Interviewer: A histidine sits on a strand of the target, a RhuM protein from Bacteroidales, in the middle of the patch our nanobody is modelled against.

The target is: MKRGIIIIENKTVSVTGNEVWMTATEIAGLFHAGVPAVNAAIKAVRKSDVLNDYEVCRYMRLENGLHADVYALEIIIPIAFRLNTYCTHVFRRWWKTEKYGRKL

The starting nanobody is: QVQLVESGGGLVQAGGSLRLSCAASGSTFGIRYMGWYRQAPGKQRDFLAVILTGGNTDYADSVKGRFTISRDNAKNTAYLQMNSLKVEDTAVYYCAATLGTDGDDYYWGQGTQVTVSS

The two are predicted to dock like this:
Amino acid sequence: MKRGIIIIENKTVSVTGNEVWMTATEIAGLFHAGVPAVNAAIKAVRKSDVLNDYEVCRYMRLENGLHADVYALEIIIPIAFRLNTYCTHVFRRWWKTEKYGRKL
Amino acid sequence: QVQLVESGGGLVQAGGSLRLSCAASGSTFGIRYMGWYRQAPGKQRDFLAVILTGGNTDYADSVKGRFTISRDNAKNTAYLQMNSLKVEDTAVYYCAATLGTDGDDYYWGQGTQVTVSS
């Protein structure tokens, strides 16, 4: 199954596919942040969250044959609120607008 | 950094068995994944098996039932038991490891040759 990837181009946020599962490196690229900062944010979110880790974090075989940890939207959203970059600002505004527009 | 050393490769007859070992040394604290891959001449590197610290495993369909990965966490060593070997299993076998959630970065061994003769 092809996993969904979030992309930010200028001020436009889009998703490739239906179910988002992104590696830490892909999240770092999304938010234009360092991988160490993303990993620290992931750790902080998982420590403070009582959600089932299997629901929000998995390991998957990627297209290149390597396995990696992948993270669901439920992890990616809080990361956008913990990091301060132009792209996290764009993402937070998009997420607020989409949730409000779709009647949370 | 992490160094990986494969051993146990060699020449074996079709239908035979071979056991590969991969010893990790250096900054091995927190190695989360250890796995085995192979590459035949002119082909892409193929995934074979992976094992996590907790013991969960995944296998390529082509080797499921014939190959078994295991791990000794105390020794930071992974093993690949290969049974019912076929000529098509001939390749250089690589061990791989990653230290957890710091991205998709992998450490790789130098590889060990496995040659299966008919």

What surrounds that histidine?

Designer: It is His67, counting sequentially along each chain, not by an antibody scheme. The target's strands also present Tyr59, Arg61, Leu66, Ala68 and Asp69, and Thr25 lies on a nearby helix. Every structure and every effect on binding here comes from computation, not experiment.

Interviewer: All mutations are in the binder, and each round is compared with the running best. Here is a claim: glutamate in place of Asn56 would impair recognition of the target. True?

Designer: Not true; predicted recognition stays steady. Both side chains rest against the target's Tyr59 from CDR2, so the added charge seems to matter little. The starting design remains the running best.

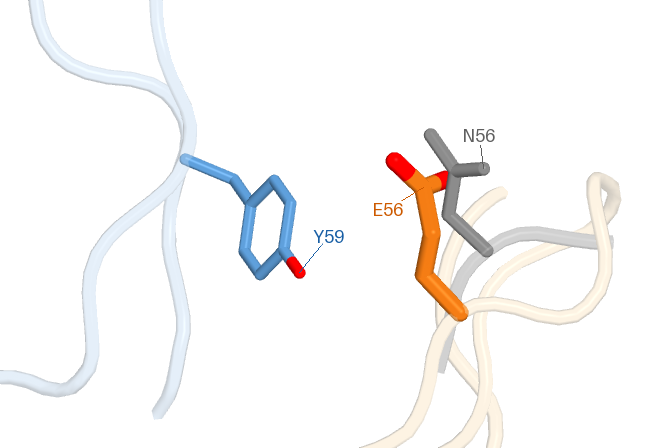
Glutamate in place of Asn56 beside target Tyr59, with the old side chain gray, the new one orange and the target's residues blue. These views use one predicted model apiece and draw its polar contacts as dashes; a bond that most other predictions lack is treated as absent in the text.

Interviewer: If we introduce asparagine in place of Tyr106, should we expect the binder to improve?

Designer: No, expect a decline. This CDR3 tyrosine lies against the target's Leu66 and hydrogen-bonds to the backbone of His67. The variant has no reliable modelled pose, but a short polar side chain is plausibly a poor cover for leucine.

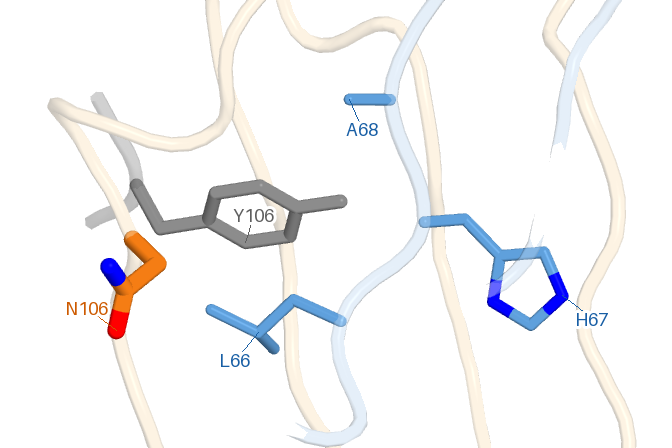
Asparagine in place of Tyr106, with target Leu66, His67 and Ala68.

Interviewer: Classify leucine in place of Tyr106 as affinity-enhancing, affinity-reducing or neutral.

Designer: Affinity-reducing, by prediction, again with an uncertain pose. Leucine is hydrophobic but has neither ring nor hydroxyl, which suggests that greasiness alone is not enough beside the target's Leu66.

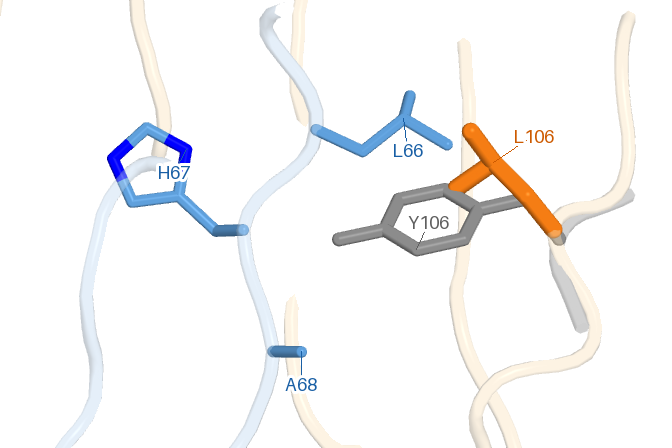
Leucine in place of Tyr106, overlaid on the earlier pose, with target Leu66, His67 and Ala68.

Interviewer: With isoleucine in place of both Asn56 and Asp58, is the variant a poorer binder than the running best?

Designer: Yes, it is predicted to be poorer, and it cannot be placed with confidence. Asp58, in CDR2, forms a salt bridge with the target's Arg61 and a hydrogen bond with His67. Isoleucine can make neither, though the other mutation may share the blame.

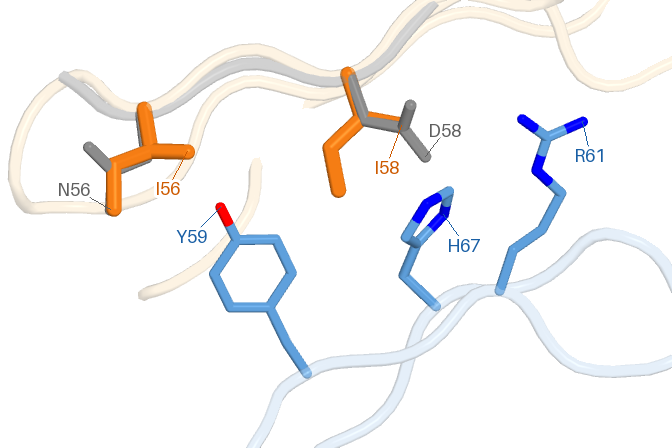
Isoleucines in place of Asn56 and Asp58, overlaid on the earlier pose, with target Tyr59, Arg61 and His67.

Interviewer: Could you tell me whether tyrosine in place of Arg32, with serine in place of Gly103, tends to improve or spoil binding?

Designer: The pair is predicted to spoil it, and no dependable pose emerges. Arg32, in CDR1, makes a salt bridge with the target's Asp69, while Gly103, in CDR3, has no lasting contact. Losing the charge pair is a plausible cause, but the two effects cannot be separated.

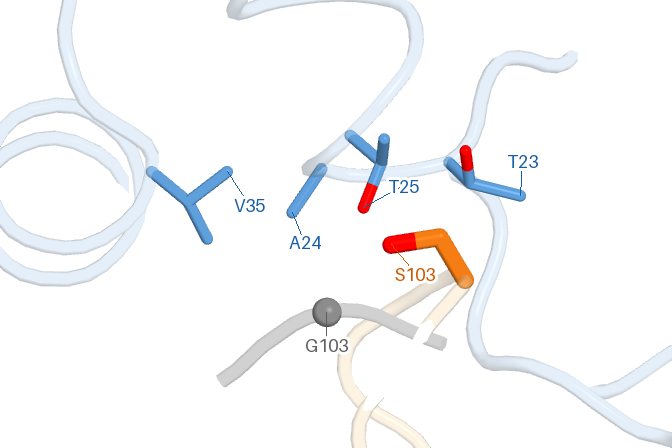
Serine in place of Gly103, overlaid on the earlier pose, with target Thr23, Ala24, Thr25 and Val35.

Interviewer: Another claim: phenylalanine in place of Tyr106 would impair recognition. True?

Designer: True, predicted recognition is impaired. The ring stays, but the hydroxyl goes, so the bond to the backbone of the target's His67 may matter for a ring this size. With the pose unresolved, that is only an inference. The starting design still stands.

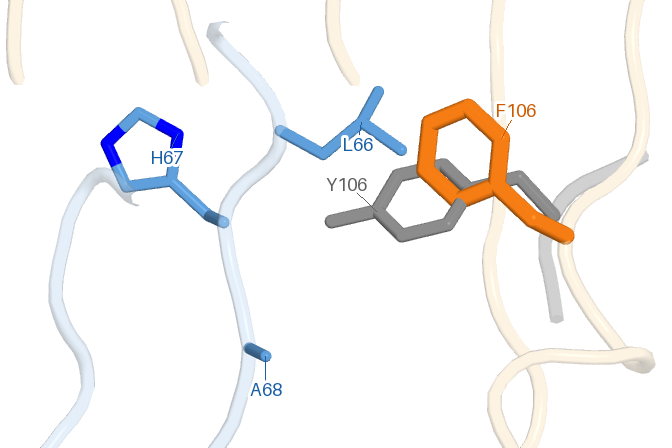
Phenylalanine in place of Tyr106, overlaid on the earlier pose, with target Leu66, His67 and Ala68.

Interviewer: If we introduce glycine in place of Asp102 and tryptophan in place of Tyr106, should we expect improvement?

Designer: Yes, improvement is expected, and this becomes the running best. Trp106 lies against the target's Leu66 and His67, without tyrosine's hydrogen bond. Asp102 has no stable contact, whereas Gly102 grazes the target's Thr23, Thr25 and Ala68. Next door, the binder's Thr101 gains backbone and side-chain hydrogen bonds to target Thr25, although framework Tyr37 loses its bond to the backbone of target Gly65. Glycine may let CDR3 settle closer while the larger ring covers more surface, but neither earns the credit alone.

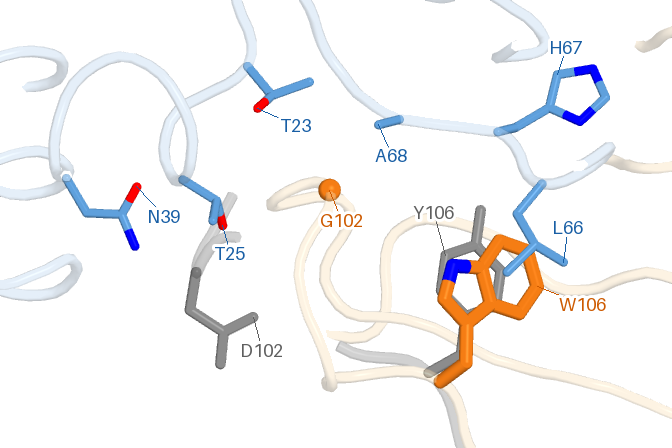
Glycine in place of Asp102 and tryptophan in place of Tyr106, with target Thr23, Thr25, Asn39, Leu66, His67 and Ala68.

Interviewer: How would you classify valine in place of Gly100 together with histidine in place of Gly102?

Designer: As affinity-reducing in the prediction. Gly100's backbone bond to the target's Asp69 disappears, His102 only brushes the target's Asn39, and Thr101 lets go of Thr25. New bonds from the binder's Asp104 to target Thr23 and Thr25, and from Trp106 to the His67 backbone, do not compensate. The loop probably needs at least one of those glycines to fit.

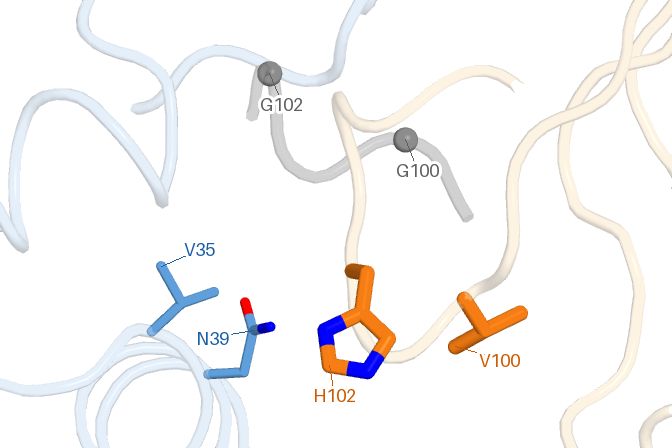
Valine in place of Gly100 and histidine in place of Gly102, with the old binder overlaid on the new pose, near target Val35 and Asn39.

Interviewer: With phenylalanine in place of Tyr33, is the variant a poorer binder than the running best?

Designer: No, it is predicted to be better, and it is carried forward. This CDR1 ring keeps its packing against the target's Tyr59, His67, Ala68 and Asp69, but gives up hydrogen bonds to Ala68 and Asp69. Meanwhile Tyr37 regains its bond to target Gly65. Burying a hydroxyl means stripping away its water, and perhaps those bonds do not repay that cost.

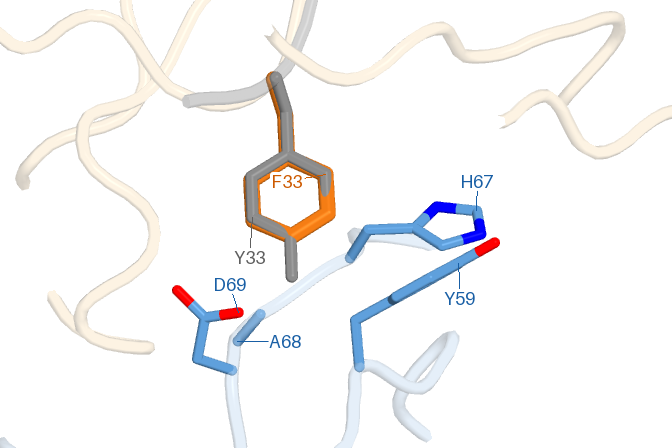
Phenylalanine in place of Tyr33, with target Tyr59, His67, Ala68 and Asp69.

Interviewer: Does valine in place of Leu52 tend to improve or spoil binding?

Designer: It is predicted to improve it, giving a new running best. Both side chains lean on the target's Tyr59 from CDR2, so the contacts do not explain the gain. The shorter one may simply fit more easily.

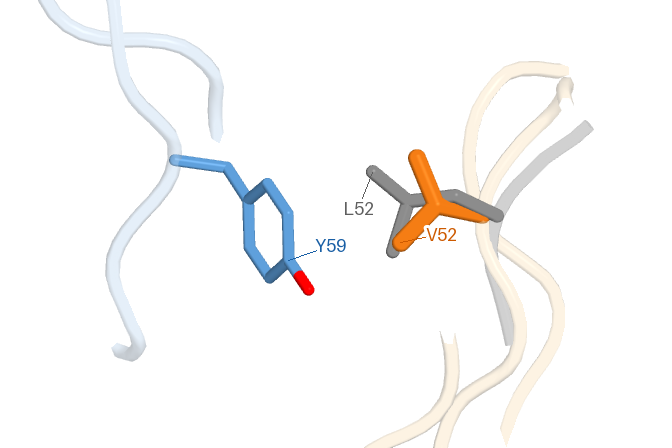
Valine in place of Leu52, with target Tyr59.

Interviewer: Suppose I say that isoleucine in place of Asp58, by itself, would impair recognition. True?

Designer: True, and the predicted loss is large. In the running best, Asp58 no longer bridges to the target's Arg61 and only skims Tyr59, so its contacts do not account for this. The variant adopts a different pose, with Ile58 against the target's Phe81. An exposed hydrophobic group may favor that other arrangement.

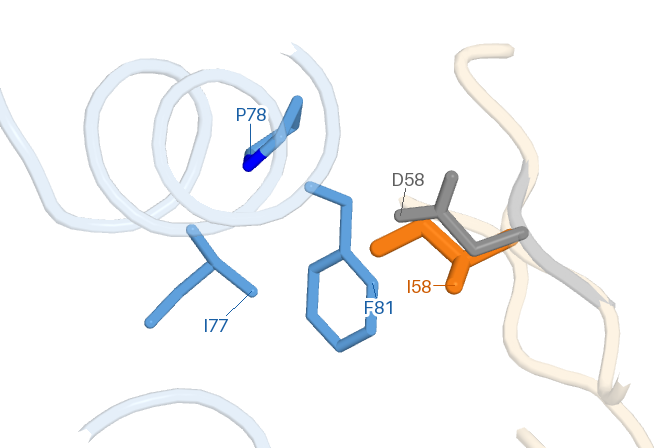
Isoleucine in place of Asp58, with the old binder overlaid on the new pose, near target Ile77, Pro78 and Phe81.

Interviewer: If we introduce threonine in place of Phe33, should we expect a better binder?

Designer: No, expect a steep decline. A hydrogen bond to the target's Tyr59 replaces all the ring's packing. Arg32 stops packing against target Asp69, and Thr101 loses bonds to target Thr23 and Thr25, although Asp58 reconnects with Arg61 and His67. Threonine looks too small to fill this central space.

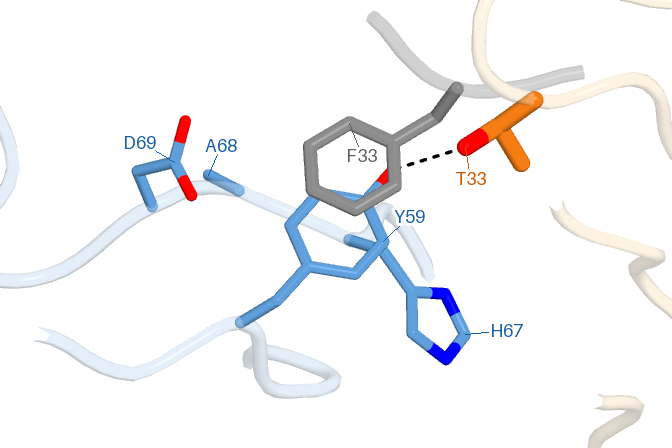
Threonine in place of Phe33, with target Tyr59, His67, Ala68 and Asp69.

Interviewer: Classify arginine in place of Phe33, combined with glutamine in place of Asp58.

Designer: Strongly affinity-reducing, as computed, with no trustworthy pose. A flexible, charged chain replaces the ring lying over the target's His67 and Ala68, and position 58 loses its negative charge. Either could be responsible.

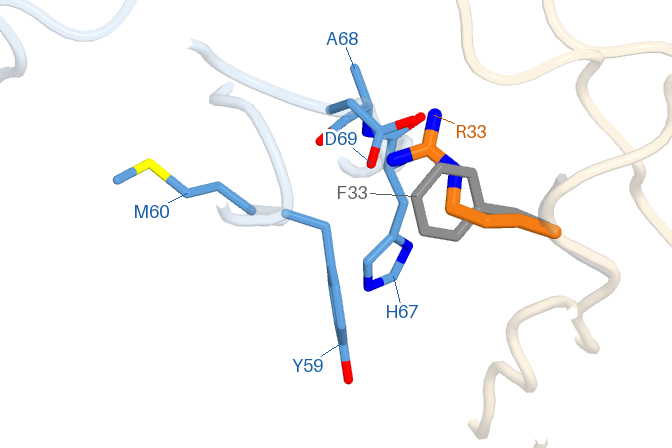
Arginine in place of Phe33, overlaid on the earlier pose, with target Tyr59, Met60, His67, Ala68 and Asp69.

Interviewer: With leucine in place of Asp58 and serine in place of Thr101, is the binder poorer than the running best?

Designer: Yes, far poorer by prediction, and its placement is unclear. Thr101 hydrogen-bonds to the target's Thr23 and Thr25 and packs against Val35. Serine keeps the hydroxyl but lacks the methyl group. Still, a hydrophobic residue at 58 is already costly alone, so serine's share is unknown.

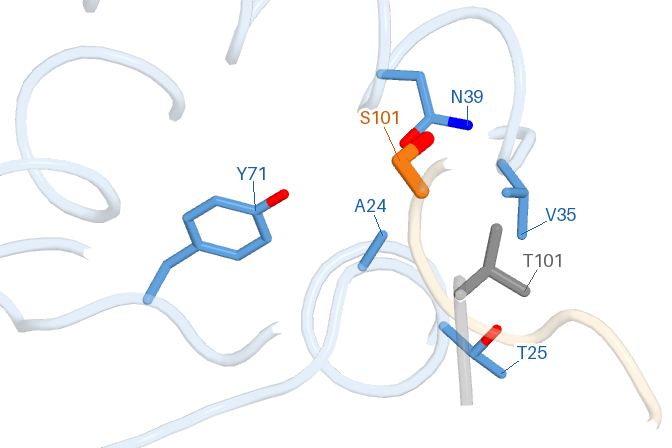
Serine in place of Thr101, overlaid on the earlier pose, with target Ala24, Thr25, Val35, Asn39 and Tyr71.

Interviewer: Would valine in place of Thr98 tend to improve or spoil binding?

Designer: It is predicted to spoil it badly. Thr98, in CDR3, has only a glancing contact with the target's His67, and valine has no persistent one. Yet the pose shifts: Phe33 leaves His67, Gly100 loses its bond to target Asp69, and Thr101 its bond to target Thr23, while other hydrogen bonds form. Since valine is nearly threonine's shape, the hydroxyl may help hold the loop in position.

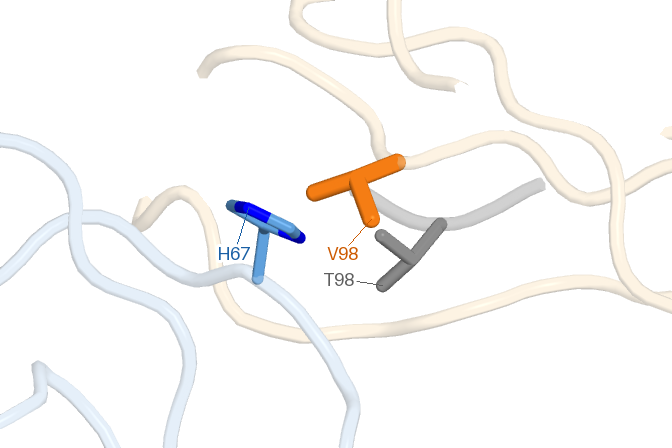
Valine in place of Thr98, with target His67.

Interviewer: True or not: alanine in place of Thr101, with tyrosine in place of Gly103, would impair recognition?

Designer: True, predicted recognition suffers. Ala101 keeps the backbone bonds to the target's Thr25 but loses the side-chain bond, the link to Thr23 and the packing on Val35. Tyr103 trades glycine's backbone bond to Thr25 for a hydrogen bond to the target's Arg3 and packing on Glu26 and Leu62. That new reach apparently does not make up for the looser hold around Thr25.

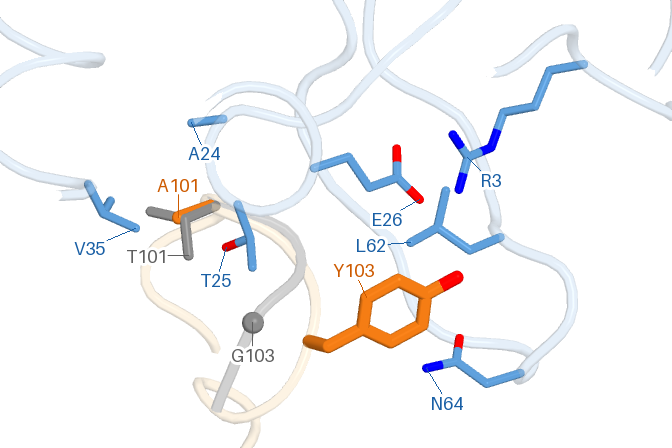
Alanine in place of Thr101 and tyrosine in place of Gly103, with target Arg3, Ala24, Thr25, Glu26, Val35, Leu62 and Asn64.

Interviewer: If we introduce methionine in place of Phe33, should we expect a gain?

Designer: No, expect a decline. Methionine still meets the target's His67, Ala68 and Asp69 but misses Tyr59. Tyr37 loses its bond to target Gly65, though CDR2 picks up contacts with Tyr59 and His67. The loss is milder than with threonine, suggesting that hydrophobic bulk helps and a flat ring helps more.

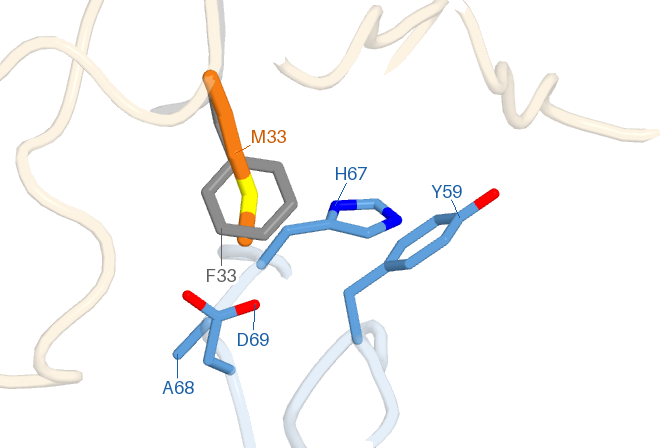
Methionine in place of Phe33, with target Tyr59, His67, Ala68 and Asp69.

Interviewer: Classify glutamate in place of Val50, together with serine in place of Thr101.

Designer: Sharply affinity-reducing in the prediction, without a credible pose. Val50, in CDR2, sits against the target's His67, where glutamate might bury a charge. Serine may also weaken the packing on target Val35, but it never appears alone.

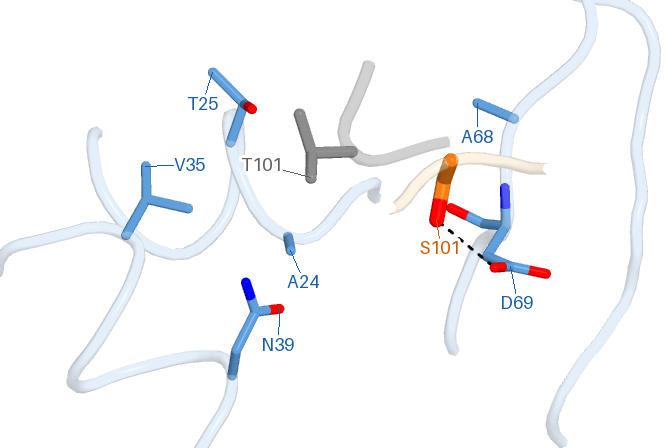
Serine in place of Thr101, with target Ala24, Thr25, Val35, Asn39, Ala68 and Asp69.

Interviewer: Which design comes out best overall?

Designer: The one with phenylalanine in place of Tyr33, valine in place of Leu52, glycine in place of Asp102 and tryptophan in place of Tyr106. It is predicted to bind far better than the start, with moderate confidence in its interface.

Its sequence is: QVQLVESGGGLVQAGGSLRLSCAASGSTFGIRFMGWYRQAPGKQRDFLAVIVTGGNTDYADSVKGRFTISRDNAKNTAYLQMNSLKVEDTAVYYCAATLGTGGDDWYWGQGTQVTVSS

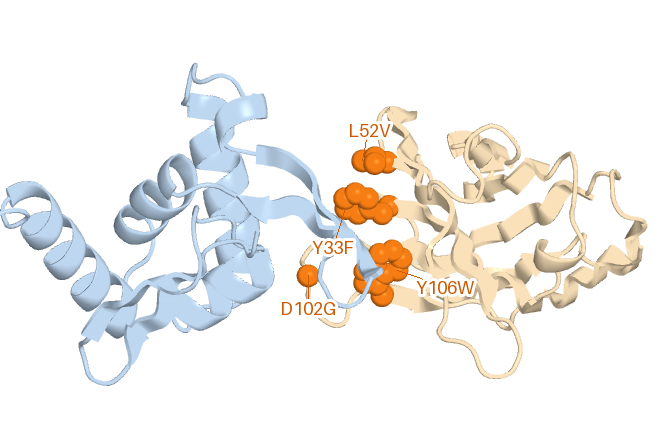
The final complex, with the target pale blue, the binder pale orange and the side chains that differ from the start as orange spheres.

Interviewer: So what does this target want from a binder?

Designer: The predictions favor hydrophobic cover over its strands. Phenylalanine at binder position 33 spans the target's Tyr59, His67, Ala68 and Asp69, flanked by compact valines at 50 and 52. Framework Phe47 covers target Arg61 and His67, while Tyr37, Trp106 and Trp108 gather on Leu66, and Arg32 pairs with Asp69. They also favor a CDR3 with glycines at 100, 102 and 103 and threonine at 101, reaching the target's Asp69 and Thr25 largely through its backbone, though the evidence there comes from paired mutations.

They disfavor small or non-aromatic side chains at 33, anything tried that is smaller than tyrosine at 106, hydrophobic residues at 58, and probably bulk in place of the loop glycines. Thr98 and Asp58 are best kept, even though they hardly touch the target.